Changes to a minibinder designed against a ribosomal protein

The target is the ribosomal protein S13/S15 N-terminal domain-containing protein from Glycine subgen. Soja.

Target sequence: MLHISGPEPKIPEDLYHLIKKAVSIRKHLERNKKDKDSKFRLILVDSRIYRLARYYNKTKKLLLVWV

Starting binder sequence: DSLYKALAKALERAINRIKGAKSSEAIVRIGRKAFLKVKKAVKQDPDEEVEEEMEKVLEEALEAKEKYPNDLDKLKEIFLEGLNAIKEVAQ

Folding the sequences together gives this model.
Amino acid sequence: MLHISGPEPKIPEDLYHLIKKAVSIRKHLERNKKDKDSKFRLILVDSRIYRLARYYNKTKKLLLVWV
Amino acid sequence: DSLYKALAKALERAINRIKGAKSSEAIVRIGRKAFLKVKKAVKQDPDEEVEEEMEKVLEEALEAKEKYPNDLDKLKEIFLEGLNAIKEVAQ
């Protein structure tokens, strides 16, 4: 799980929305492990999170600790 | 780059398997596994051009699945075009 540390605000709004979306999809997949459409969508959302988090980390607006 | 060279080969194999696919479910399964390989490669060695192309292709694939869920020929066309686009950028 992504752990975020840094000055206020701790999580930019656009990144927060994407993380919430990914959490929702993962929870759905725990109950519906065979839902391949949700697996597809998770790949897209994860890619967007990763790229956006990397951008914010590079500009030093966030400190990211991957767990 | 041996990582992206290996990815391009894996994408070519996925493309060939989709060409012979007999069902919409097979096309989607092969495509999803191919996207997971792209994801794995970009996590190990990030490449903005490959990542951006993968996201564009994923959006198109999801839209195609919603619009043409049982249209084998249309899904093949869209998935083949998309995976080829990623392969070209990865080379």

All structures and outcomes described here are computational predictions, untested by experiment.

The first trial puts aspartate in place of Glu52 and isoleucine in place of Leu62, both in the binder's third helix. Glu52 grazes target Arg51, while Leu62 rests against target Phe40 and Arg41. Predicted binding is stronger, and this variant becomes the parent, the design on which further changes are made. Asp52 forms a salt bridge with Arg51, and Ile62 keeps the leucine's partners. The new charge pair may explain the gain, although neither change is tested alone.

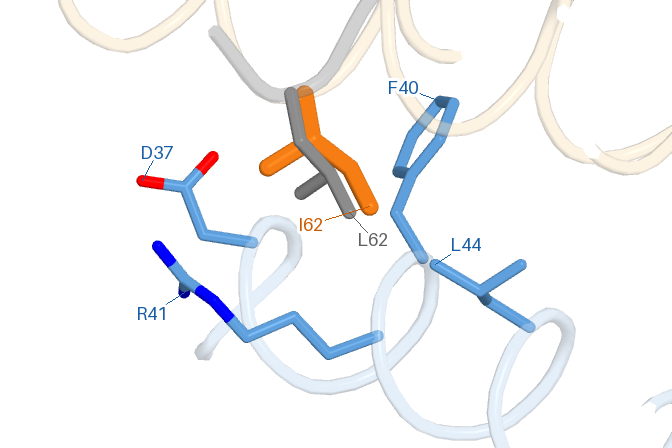
Isoleucine (orange) in place of binder Leu62 (gray), with target Asp37, Phe40, Arg41 and Leu44 in blue. Only one of the repeated predictions is pictured each time, with dashes for its possible hydrogen bonds; some don't hold up in repeat predictions, and the text doesn't count them.

Trial 2 restores glutamate in place of Asp52, the partner of target Arg51, and puts glutamate in place of Ile62, which touches target Phe40 and Arg41. Predicted binding is far weaker, with no reliable placement of the binder. Since the starting design accommodates Glu52, the likelier cause is a charge at position 62 pressed against the aromatic ring.

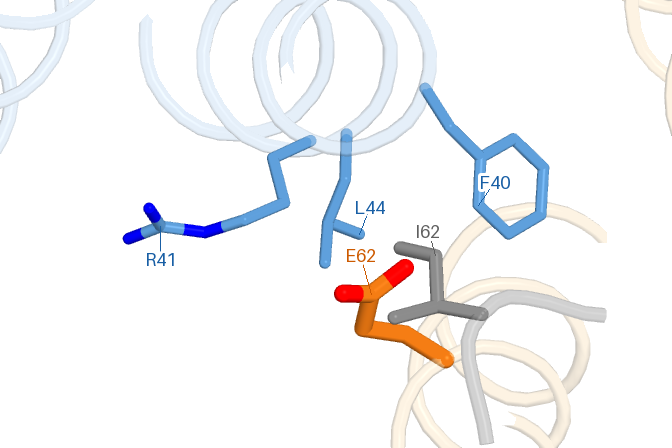
Glutamate in place of binder Ile62, with target Phe40, Arg41 and Leu44.

Trial 3 has phenylalanine in place of Glu48, a third-helix residue that pairs with target Arg51 and Arg54. This single change makes predicted binding much weaker and leaves the complex uncertain. A bulky, uncharged ring cannot form either salt bridge, which suggests that these arginines need an acidic partner here.

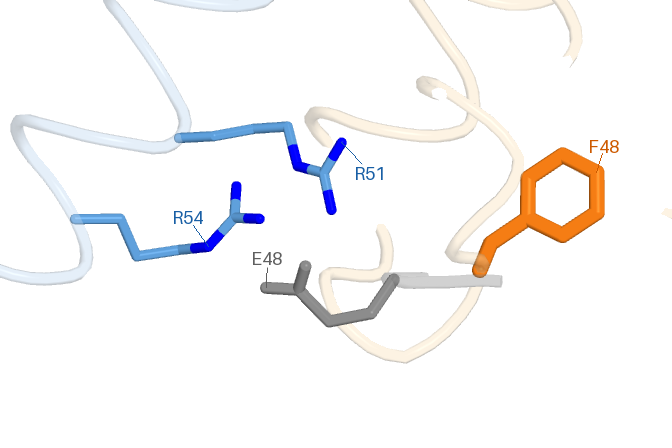
Phenylalanine in place of binder Glu48, overlaid on the parent's pose, with target Arg51 and Arg54.

Trial 4 combines asparagine in place of Asp52 with lysine in place of Glu55. Both acids pair with target Arg51, and Glu55 also touches target Leu44, hydrogen-bonds to Ser47 and pairs with Arg48. Predicted binding is far weaker, and no dependable arrangement emerges. Removing two negative charges and adding a positive one probably turns attraction to the arginines into repulsion.

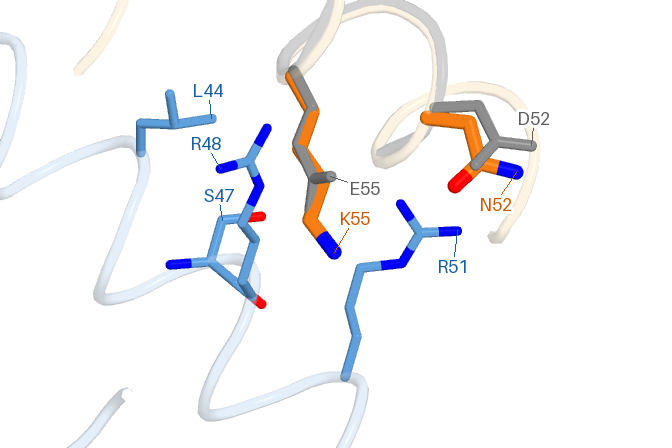
Lysine and asparagine in place of binder Glu55 and Asp52, overlaid on the parent's pose, with target Leu44, Ser47, Arg48 and Arg51.

Trial 5 alters the same two arginine partners, with asparagine in place of Asp52 and serine in place of Glu55. The result is much weaker predicted binding, again without a trustworthy complex. Repulsion by lysine is therefore unnecessary to explain the previous loss: removing the two acids appears sufficient, though their separate contributions are unknown.

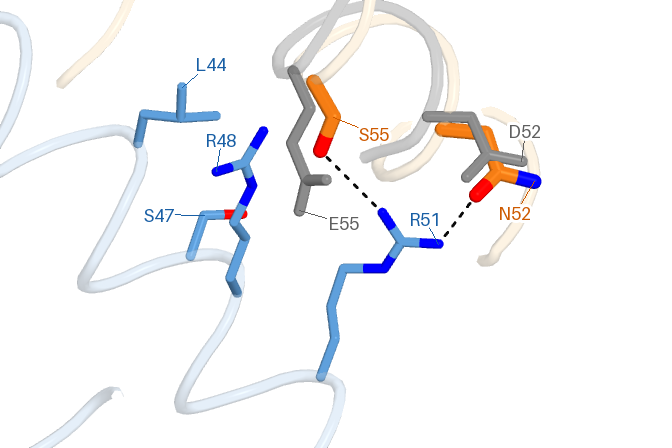
Serine and asparagine in place of binder Glu55 and Asp52, with target Leu44, Ser47, Arg48 and Arg51.

In trial 6 the binder has tyrosine in place of Phe35 and aspartate in place of Glu48. Phe35, in the second helix, lies against target Phe40 and Ile43, while Glu48 bridges target Arg51 and Arg54. Predicted binding is weaker. Asp48 keeps both salt bridges, but Tyr35 loses Ile43. The added hydroxyl may suit this nonpolar patch poorly, or the shorter acid may pair less well.

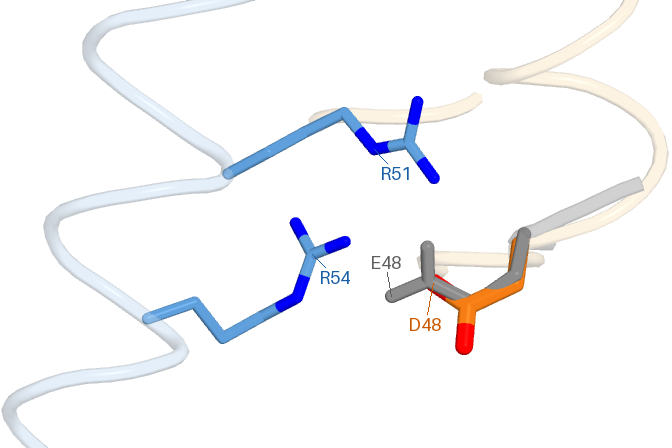
Aspartate in place of binder Glu48, with target Arg51 and Arg54.

Trial 7 pairs aspartate in place of Glu48 with serine in place of Glu51. Like Glu48, binder Glu51 forms a salt bridge with target Arg54, and it also leans on target Arg51. Predicted binding becomes far weaker, and the binder's position is unresolved. Asp48 held its bridges in trial 6, so losing the neighboring acid, perhaps compounded by the shortening, is the probable cause.

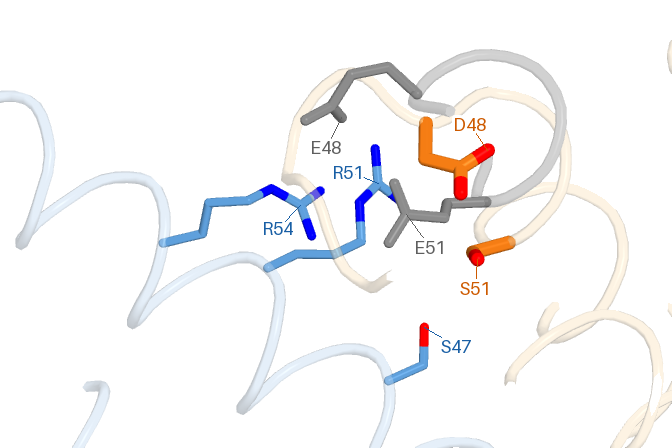
Serine and aspartate in place of binder Glu51 and Glu48, overlaid on the parent's pose, with target Ser47, Arg51 and Arg54.

Trial 8 introduces aspartate in place of Val28, which touches target Phe40 from the second helix. Predicted binding is stronger, and the change is carried forward. Asp28 keeps that contact and adds one with target Lys36. No salt bridge is evident, but a polar side chain may suit the lysine's surroundings better than valine does.

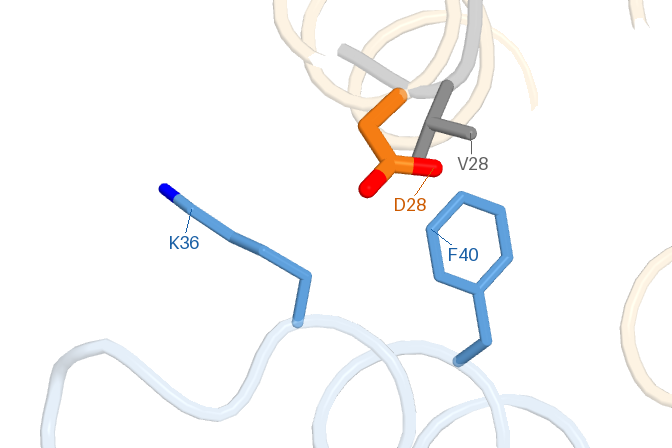
Aspartate in place of binder Val28, with target Lys36 and Phe40.

Trial 9 places leucine in place of Arg32 and phenylalanine in place of Leu83. Arg32, in the second helix, touches target Phe40 and Lys39, close to the lysine's positive charge; Leu83, in the fourth, has no lasting target contact. The pair gives stronger predicted binding, and both enter the parent. Leu32 lies against target Lys36, Lys39 and Phe40, while Phe83 stays out of contact. Elsewhere, binder Glu51 gains a bridge to target Arg51 and Ile62 reaches target Leu44, although Glu55 loses its bridge to target Arg48. Exchanging repulsion for nonpolar contact plausibly helps, but Phe83 could contribute indirectly.

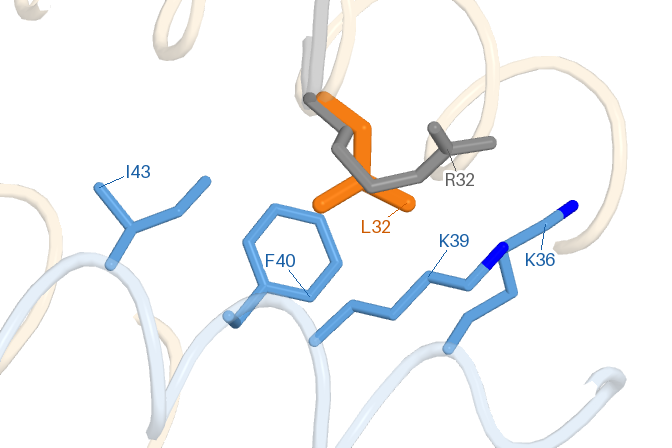
Leucine in place of binder Arg32, with target Lys36, Lys39, Phe40 and Ile43.

Trial 10 uses aspartate in place of Arg29, a second-helix residue that brushes target Lys36, and glutamine in place of Glu51, which now bridges target Arg51 and Arg54. Predicted binding is weaker than the parent's. Asp29 gains a salt bridge with Lys36, while Gln51 trades its bridges for hydrogen bonds to target Ser47 and Arg54. These neutral bonds apparently cannot replace the charge pairs.

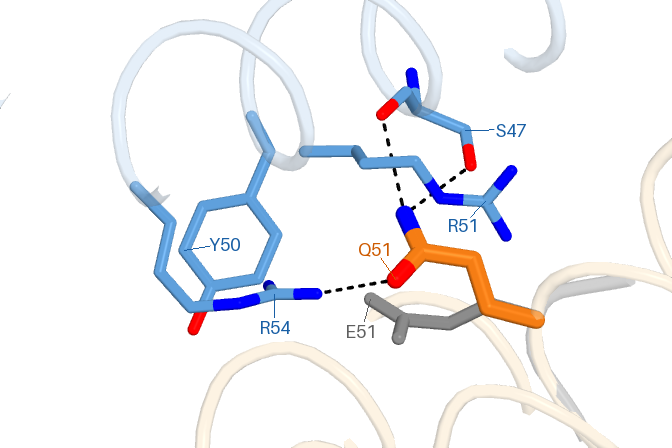
Glutamine in place of binder Glu51, with target Ser47, Tyr50, Arg51 and Arg54.

Trial 11 has methionine in place of Lys43, which skims target Tyr50 from the second helix, and arginine in place of Lys76, a fourth-helix residue without a regular target partner. Predicted binding is about the same, so the parent stays. Met43 settles against Tyr50 and Arg76 remains unengaged, while binder Ile62 loses target Leu44. The added contact may be too peripheral to matter.

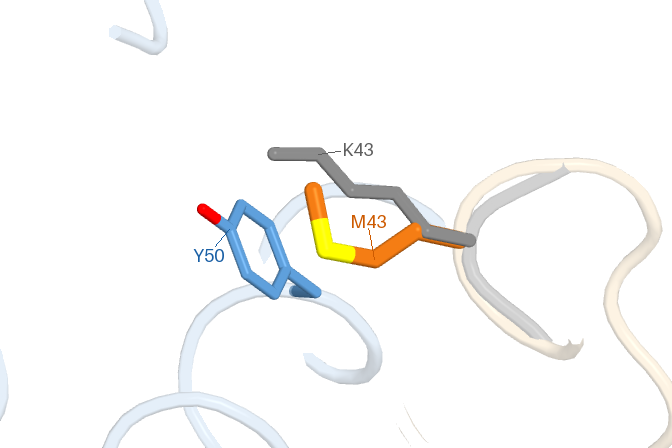
Methionine in place of binder Lys43, with target Tyr50.

Trial 12 puts glycine in place of Pro46, a loop residue resting on target Arg54, and asparagine in place of Met54, a third-helix residue that grazes target Ser47. Far weaker binding is predicted. Gly46 scarcely reaches Arg54, and Asn54 makes no stable contact. The second helix's contacts also shift, with binder Phe35 losing target Phe40 and Asp28 losing target Lys36. A more flexible loop may hold the helices less well, though asparagine, a poor helix former, could share responsibility.

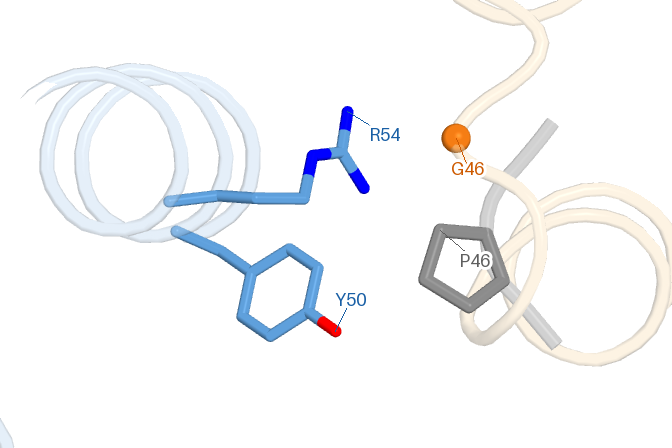
Glycine in place of binder Pro46, with target Tyr50 and Arg54.

Trial 13 tests serine in place of Met54, at the margin of target Ser47, with tyrosine in place of Leu58, which sits among target Phe40, Ile43 and Leu44. Predicted binding hardly changes, and neither is kept. Ser54 has no consistent partner, and Tyr58 retains Ile43 and Leu44 but loses Phe40. The ring seems to supply enough nonpolar surface to stand in for leucine.

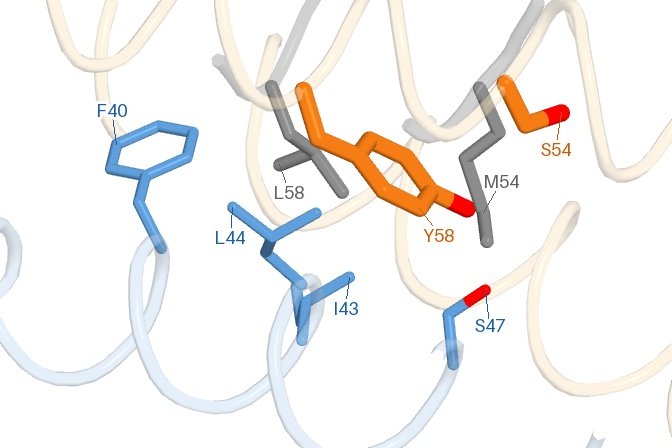
Tyrosine and serine in place of binder Leu58 and Met54, with target Phe40, Ile43, Leu44 and Ser47.

Trial 14 brings serine in place of Leu36, which contacts target Ile43 from the second helix, and tyrosine in place of Glu66, which pairs with target Arg41 from the third. Predicted binding stays level with the parent's. Ser36 only brushes Ile43, and Tyr66 loses the bridge, suggesting that both original contacts are dispensable.

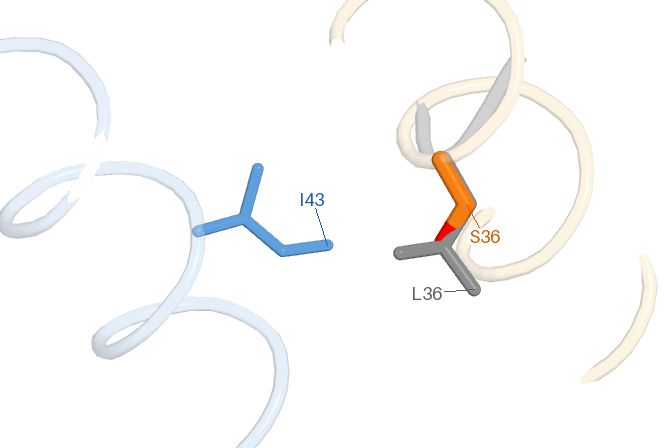
Serine in place of binder Leu36, with target Ile43.

Trial 15 combines aspartate in place of Arg29, near target Lys36, with glycine in place of Leu36, beside target Ile43. There is no appreciable difference in predicted binding, and the parent is retained. Asp29 again bridges to Lys36, while Gly36 loses contact. The effects may cancel or both be small; either reading points toward Gln51 as the liability in trial 10.

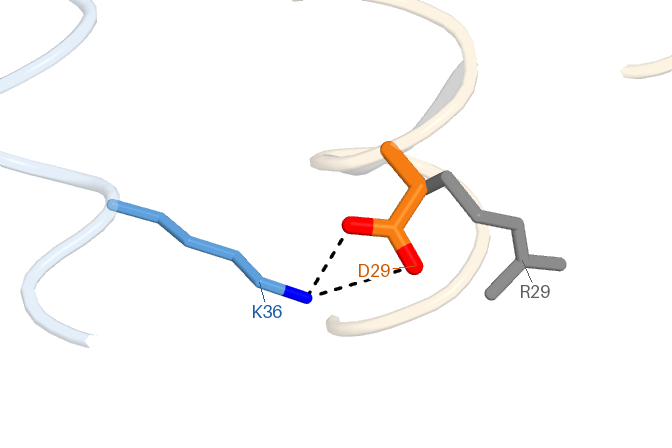
Aspartate in place of binder Arg29, with target Lys36.

Trial 16 has isoleucine in place of the binder's Lys39, which pairs with target Asp46 from the second helix, and valine in place of Glu51, the partner of target Arg51 and Arg54. Predicted binding comes out weaker. Ile39 merely skims target Ile43 and Ser47, and Val51 touches Arg51 without pairing with either arginine. Lost salt bridges probably explain the decline, but the two sites cannot be separated.

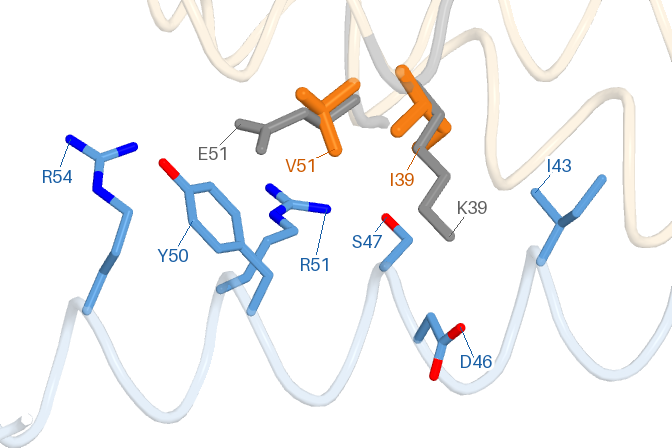
Valine and isoleucine in place of binder Glu51 and Lys39, with target Ile43, Asp46, Ser47, Tyr50, Arg51 and Arg54.

Trial 17 makes one change, valine in place of Met54, which has only slight contact with target Ser47. Predicted binding is essentially unaltered, and the methionine stays. Val54 has no persistent target contact. Tolerance of valine and serine suggests that this position adds little directly, strengthening the suspicion of the loop glycine in trial 12.

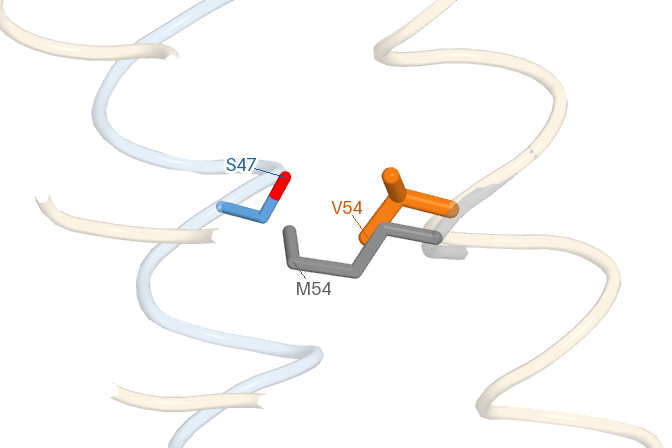
Valine in place of binder Met54, with target Ser47.

Trial 18 puts threonine in place of Asp28 and lysine in place of Phe79. Asp28 touches target Lys36 and Phe40 but lies near the like-charged target Asp37; Phe79 reaches Phe40 from the fourth helix. Predicted binding remains similar, and neither change is adopted. Both new residues preserve those contacts, and Thr28 removes the repulsion. Position 28 may thus need polarity more than negative charge.

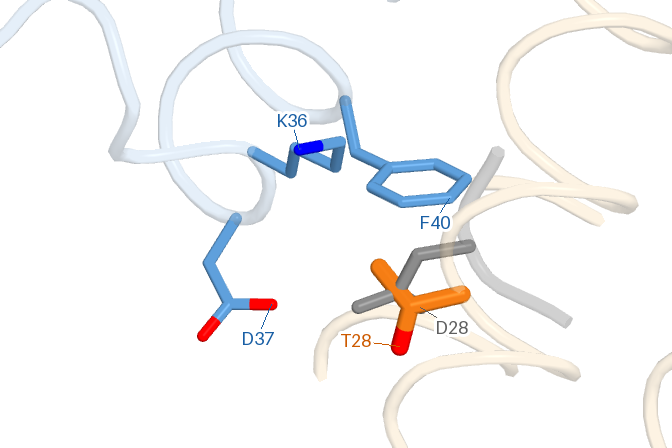
Threonine in place of binder Asp28, with target Lys36, Asp37 and Phe40.

Trial 19 introduces arginine in place of Glu51, which bridges target Arg51 and Arg54, and alanine in place of Glu66, which bridges target Arg41. Weaker binding is predicted. The new arginine hydrogen-bonds to target Ser47 and touches Tyr50, while Ala66 is out of contact and binder Glu48 loses its bridge to target Arg51. Since losing Glu66 was tolerated in trial 14, the charge reversal is the likelier cause.

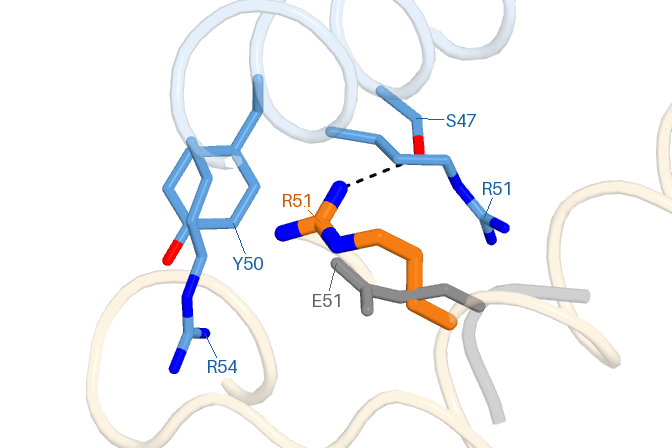
Arginine in place of binder Glu51, with target Ser47, Tyr50, Arg51 and Arg54.

The best design comes from trial 9 and carries Asp28, Leu32, Asp52, Ile62 and Phe83. Its predicted binding is far stronger than that of the starting design, and its interface is modelled with confidence.

Final binder sequence: DSLYKALAKALERAINRIKGAKSSEAIDRIGLKAFLKVKKAVKQDPDEEVEDEMEKVLEEAIEAKEKYPNDLDKLKEIFLEGFNAIKEVAQ

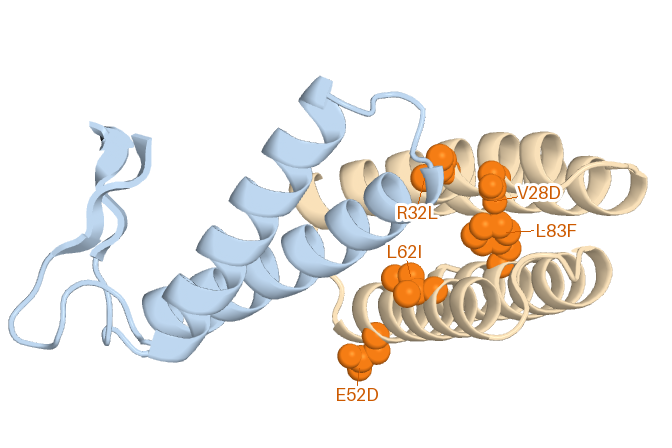
The final complex, with the target pale blue, the binder pale orange and side chains that differ from the start as orange spheres.

The predictions favor a binder that meets two kinds of surface on this target. Target Arg48, Arg51 and Arg54 call for acids, supplied by binder Glu48, Glu51, Asp52, Glu55 and Glu59; every variant that removes an acid at 48, 51, 52 or 55 has weaker predicted binding. Target Phe40, Ile43 and Leu44 call for largely nonpolar side chains at binder positions 32, 35, 58 and 62. Around these, the predictions favor a small polar residue at 28 and, less certainly, proline at 46 and lysine at 39 opposite target Asp46, while positions 36, 54 and 66 accept varied residues. They argue against positive charge facing the target's arginines or lysines, an acid at 62, and trading the central salt bridges for neutral contacts.